A helical minibinder against a putative pre-16S rRNA nuclease

The starting design was a 68-residue helical minibinder that lay with its first and fourth helices against the putative pre-16S rRNA nuclease of Burkholderia mallei. All structures and binding effects described here were computed, not measured.

Target sequence: MSAALSRDATLLAFDYGEKRIGVAVGNLLTRTARALVIVRNLNREHRFKAVGELIAEWKPDALVVGLPLHPDGAPHEMTQRAMRFGNQLNGRFNLPVSWVDERYSSVEARAGLRARGDAADRVDAEAARVILQQYLDGLPDHHEFN

Starting design: MSREERHRRTLRTLARILFPRAPRSAREAFVGVVRRYSTFEAVARALRLPPEKLRASRRIFDAYRRLQ

This is the structural model for those sequences.
Amino acid sequence: MSAALSRDATLLAFDYGEKRIGVAVGNLLTRTARALVIVRNLNREHRFKAVGELIAEWKPDALVVGLPLHPDGAPHEMTQRAMRFGNQLNGRFNLPVSWVDERYSSVEARAGLRARGDAADRVDAEAARVILQQYLDGLPDHHEFN
Amino acid sequence: MSREERHRRTLRTLARILFPRAPRSAREAFVGVVRRYSTFEAVARALRLPPEKLRASRRIFDAYRRLQ
């Protein structure tokens, strides 16, 4: 469980894939998210340099990573890789990381794919936006908790 | 960083999210006008906000006012 986020927290979210990492940016003040870019997942040095530049640019308060699961909930190799990626984000950048179960957002991402007929880059960035929007929608109201 | 400085940074972030294709000067104008005027109607008029941006901009304005 991460520390409480400020009411105006900025977040970056990631859709981790073998070849590409989709990235989205959002803010808790209005619970809005926007697809941002993809990062090519060439090797460890390349991906964390690119992610570091995005973190420096946007100065997020927290990070979000999607967990790709089989439709029946079974984990697979990409699940473990996404978890390692999120743990490395936390360790390298000292920012809290939350995970989002992608099964609940996959219908919306697939609908977006079909509607646009998009290149893989746009699909991956839009998937990250859907992940982030699901996370934002699931947070408590802006009113203070006790 | 002061609370007010943080809130200004948040407005800049939200302007970048809401107006990704606008030039930087237009986004800075959004930030300045939202901070300056006391009603959303004045903000919308000053920025000549297009209809499709009104709802999102009003949410930003109202939320910013609550932070003050």

Helix 1 supplied most of the interface. Binder R6 formed salt bridges with target D8 and D61 and a hydrogen bond to S6, and binder T10 hydrogen-bonded to D8. Binder T13 rested on target T10 and W58, and L14 on target N27 and L29. Binder R16 paired with target E57 and lay against W58, while I17 covered target strand residues V25 and G26 and made a backbone hydrogen bond to R34. Binder P20, in the following loop, also touched R34. From helix 4, A63 and L67 met the target's loop residue L29.

Each variant was built on the best design so far, the incumbent, and compared with it.

With H7R/T13V/L14E swapped in, the design was predicted to be a much weaker binder. Binder H7 had only grazed target D8, whereas T13 and L14 had been packed into the interface, and the variant could not be placed reliably. A carboxylate beside the hydrophobic target L29 was a plausible cause, although this variant did not separate the swaps.

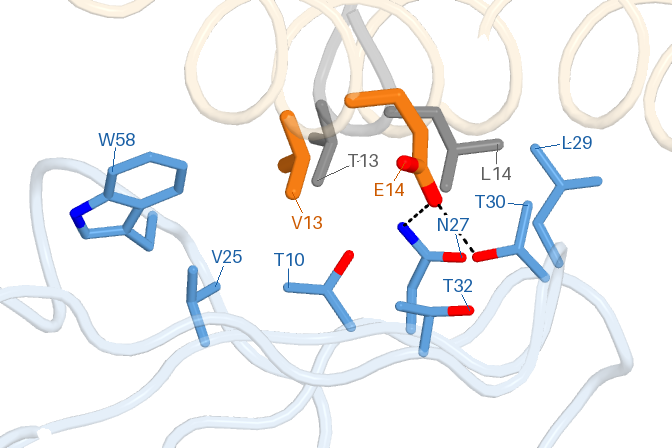
Binder swaps L14E and T13V are shown near target T10, N27, L29 and W58, with old side chains gray, new ones orange and target residues blue. Here and below, any dashes link polar atoms that lie close in one sampled model; a bond that most other predictions lack is treated as absent in the text.

Predicted binding under A63Q was severely impaired. The alanine methyl on helix 4 had sat against target L29, and with glutamine no dependable binding mode emerged. The longer, polar side chain may have been too large for that spot.

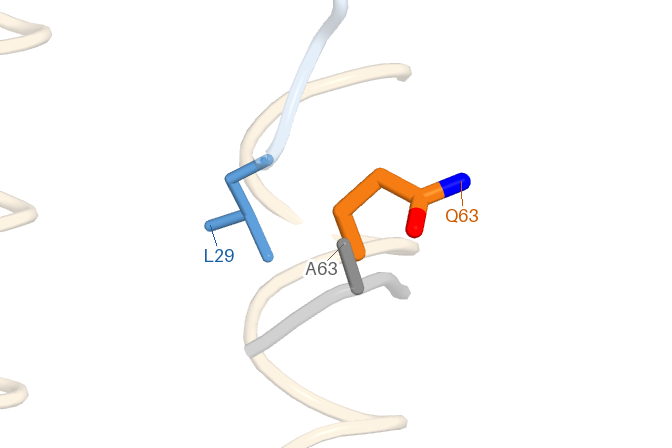
Binder swap A63Q is shown beside target L29.

Carrying A63M, the binder was expected to bind far worse than the incumbent. The packing on target L29 again gave way to an uncertain placement. Because methionine is hydrophobic, size seemed a likelier problem than polarity.

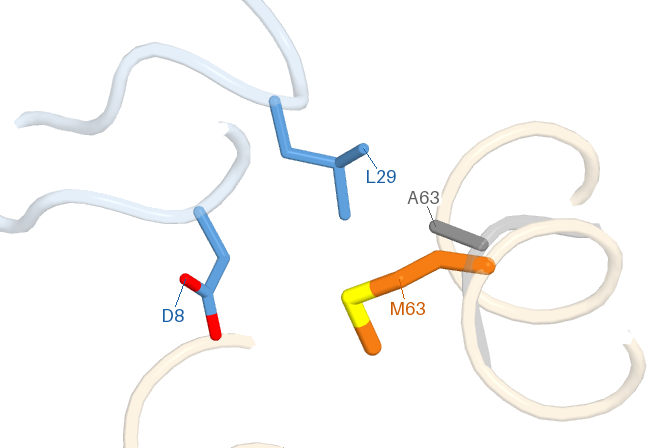
Binder swap A63M is shown with target D8 and L29, the old binder superimposed on the new pose.

The change S2R/L14A/R16K left the modelled hold on the target much looser. Binder position 2 made no lasting contact in either form, and K16 kept the interactions with target E57 and W58. A14, however, only brushed target N27, L29 and T30. Binder I17 also lost its backbone hydrogen bond, L67 left target L29, and binder R59 approached the like-charged target R31. Removing the leucine's bulk may have unsettled both helices, though that swap was not tested alone.

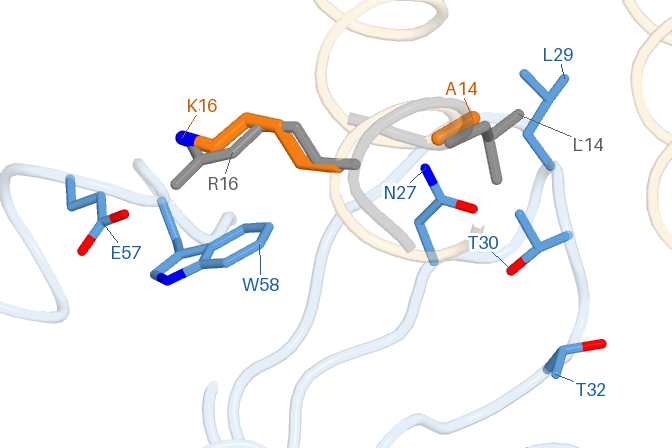
Binder swaps L14A and R16K are shown with target N27, L29, E57 and W58.

The binder with I17W was predicted to underperform the incumbent by a wide margin. Isoleucine had fitted over target V25 and G26, whereas tryptophan yielded no trustworthy complex. The indole was probably too large to lie so close to the strand.

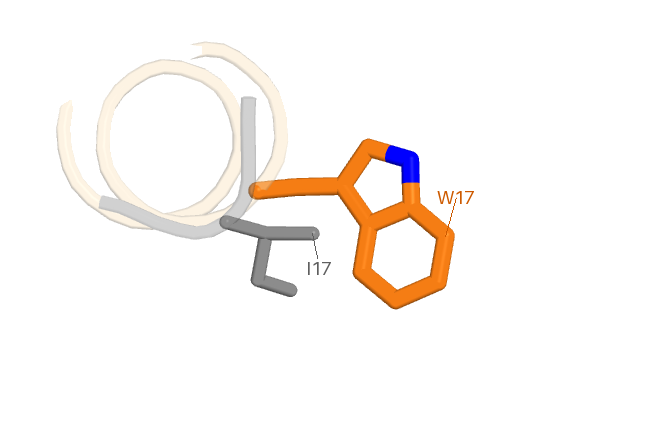
Binder swap I17W is shown with the old binder overlaid on the new pose and no target residue near enough to draw.

For A63L, the computed verdict was strongly detrimental. Replacing the small contact with target L29 once more left the binder without a credible position. Glutamine, methionine and leucine had now fared alike, suggesting room for little more than a methyl group.

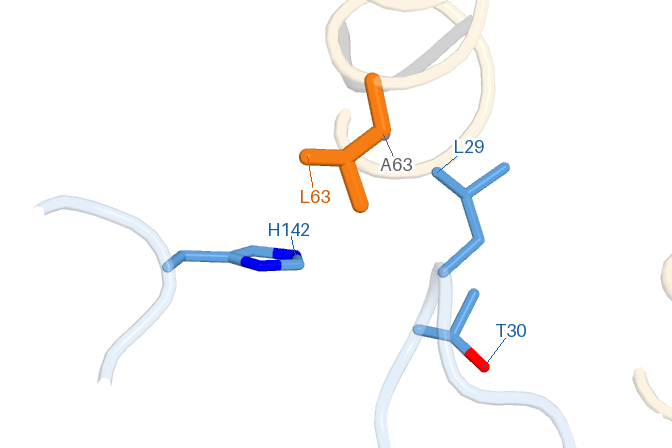
Binder swap A63L is shown with target L29, T30 and H142.

Swapping in R9N/P20Y/R59T gave what was probably a weaker binder in the prediction. Y20 extended the loop's contact from target R34 to L36 and W58, and T59 settled on target T30, while N9 gave up glancing contacts with target K59 and D61. Other contacts formed nearby, but binder R6 lost its salt bridge to D61 and T13 left W58. Those losses may have outweighed the added packing.

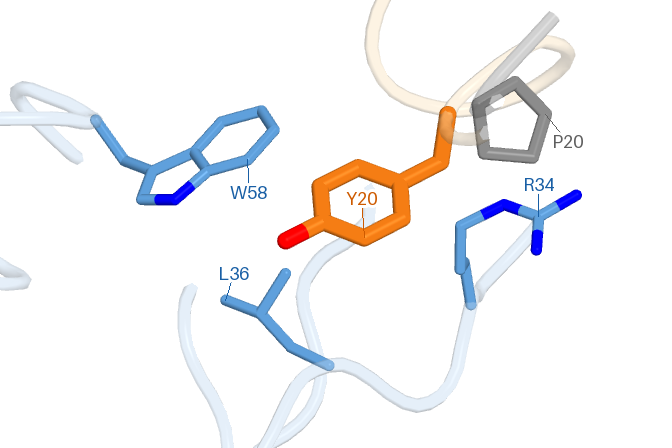
Binder swap P20Y is shown with target R34, L36 and W58.

Modelled binding under T13V/I17L was probably impaired. V13 retained the packing on target T10 and W58, but L17 only skimmed the strands that isoleucine had covered and lacked its backbone hydrogen bond. Binder P20 also came away from target R34. This suggested that shape mattered at position 17 as well as hydrophobicity, although a cost from T13V could not be excluded.

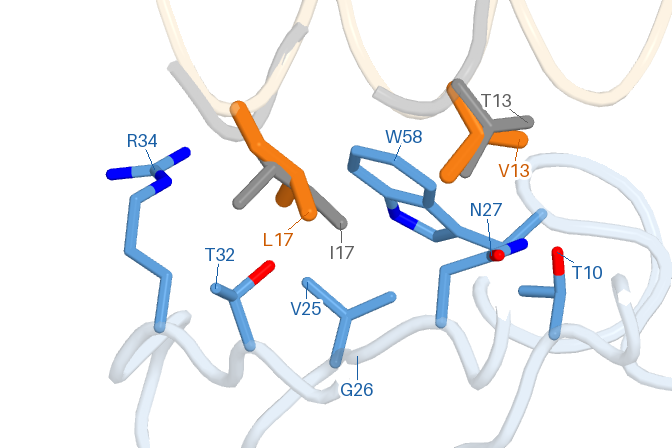
Binder swaps I17L and T13V are shown with target T10, V25, G26, R34 and W58.

Carrying H7R alone, the binder was predicted to bind better than the starting design, and it became the incumbent. The histidine had lightly touched target D8, the arginine had no stable partner, and binder T13 lost contact with target T10, so the contacts did not explain the gain. The result did suggest that the earlier loss with H7R/T13V/L14E arose from the other swaps.

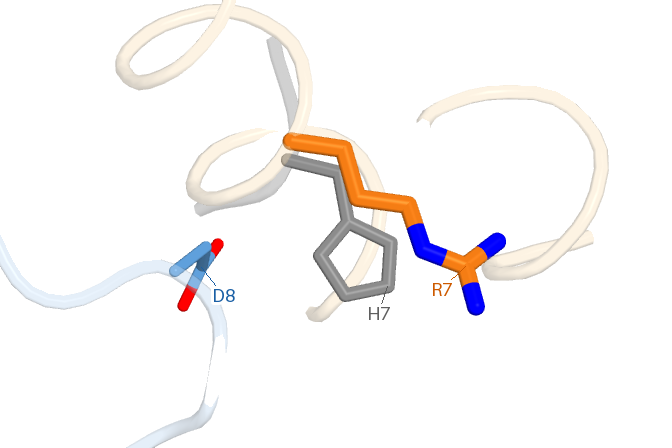
Binder swap H7R is shown near target D8.

The change L67Y, made on the H7R design, loosened the predicted hold. Tyrosine lay against target R7 and L29, as leucine did in the incumbent. On helix 1, however, R6 lost its hydrogen bond to target S6 and its salt bridges to D8 and D61, and binder R3 came close to the positively charged target R7. The larger ring may have shifted the binder enough to disrupt this polar cluster.

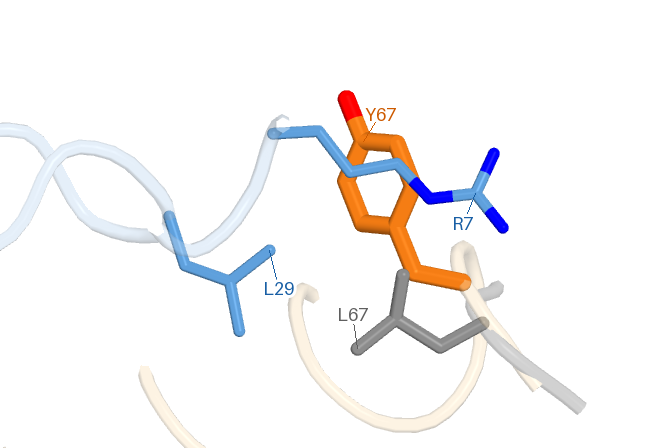
Binder swap L67Y is shown with target R7 and L29.

The binder with G32A/A42E/A44E was computed to outbind the incumbent, and these swaps were carried forward alongside H7R. None of the positions, in helices 2 and 3, touched the target consistently before or after. Alanine favors a helix more than glycine does, and glutamates could offset the binder's many arginines, so a steadier fold was one possible explanation. No single swap could be credited.

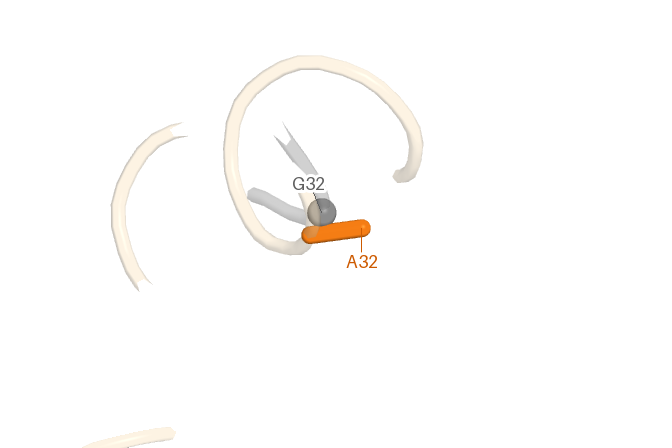
Binder swap G32A is shown with no target residue close enough to draw.

For T10A/L18A, the predicted effect was strongly detrimental. Binder T10 had hydrogen-bonded to target D8 and rested against D8 and L29, while L18 had no persistent target contact. With both shortened, no reliable complex was obtained. Loss of the threonine hydroxyl, of the leucine's support for the fold, or of both could have been responsible.

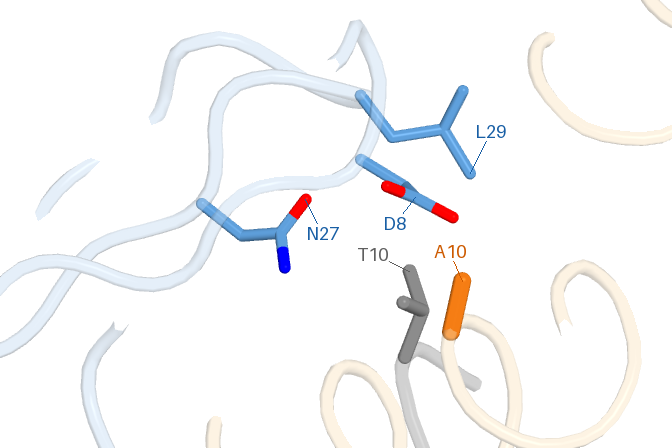
Binder swap T10A is shown with target D8, N27 and L29.

With L14Q/A29R/S38G swapped in, the design ended up a far weaker predicted binder. Of the replaced binder residues, only L14 had engaged the target, at N27 and L29, and the variant's placement was uncertain. Glutamate, alanine and glutamine at position 14 had each accompanied a large loss, consistent with a need for hydrophobic bulk, although each came with other swaps.

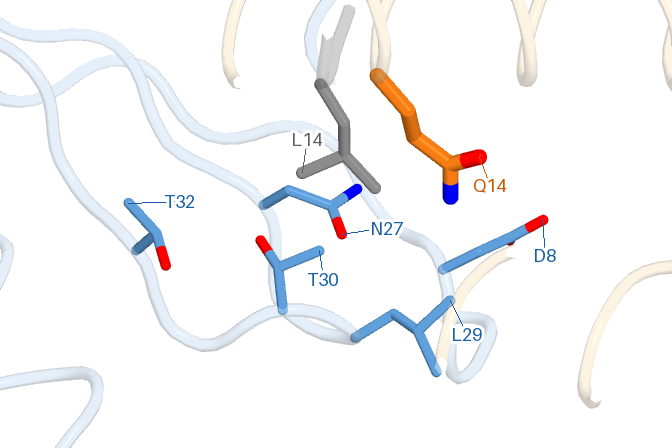
Binder swap L14Q is shown with target N27, L29, T30 and T32.

Predicted binding under A22L/V33A was improved, and this variant became the incumbent. Neither binder position 22, in a loop, nor position 33, in helix 2, held a target contact in either form. Binder L14 nevertheless gained packing on target T30, and L18 on target T32. Together the swaps may have repacked the binder and seated helix 1 more closely.

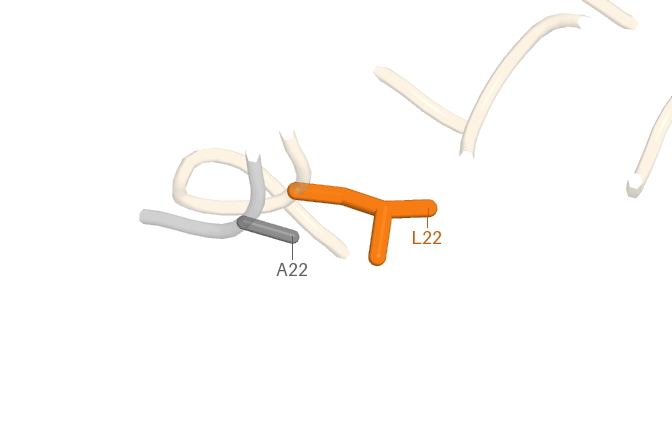
Binder swap A22L is shown with no target residue within drawing range.

The best design overall carried H7R/A22L/G32A/V33A/A42E/A44E. It was predicted to bind far better than the start, with a confidently modelled interface.

Final design: MSREERRRRTLRTLARILFPRLPRSAREAFVAAVRRYSTFEEVERALRLPPEKLRASRRIFDAYRRLQ

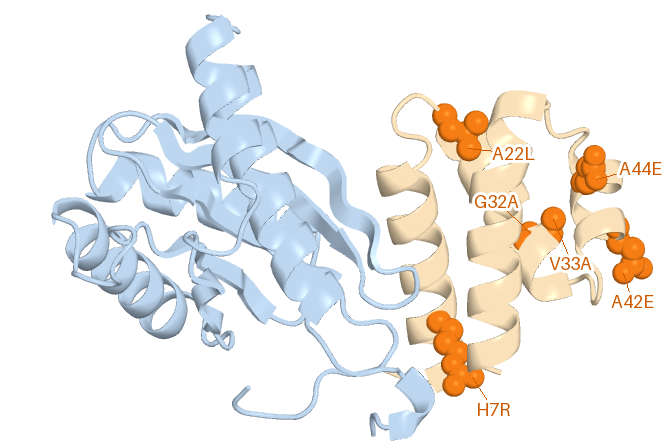
The whole final complex is shown with the target pale blue, the binder pale orange and the side chains that differ from the start as orange spheres.

The predictions favored keeping the original interface side chains and adjusting their surroundings, since no retained swap made a steady target contact. At the center, they favored binder leucine 14 against target N27, L29 and T30, and isoleucine 17 over target V25, G26, T32 and A33, with a backbone hydrogen bond to R34. Helix 4 enclosed target L29 best with a small alanine at 63 and an aliphatic leucine at 67. Around this patch, the favored designs paired binder R6 with target D8 and D61, the binder T10 hydroxyl with D8, and binder R16 with target E57, while T13 and R16 rested on target W58. The clearest things to avoid were larger side chains at 63, tryptophan at 17 and tyrosine at 67. On the less direct evidence of combined swaps, the predictions also disfavored small or polar residues at 14 and shortening T10 and L18 together.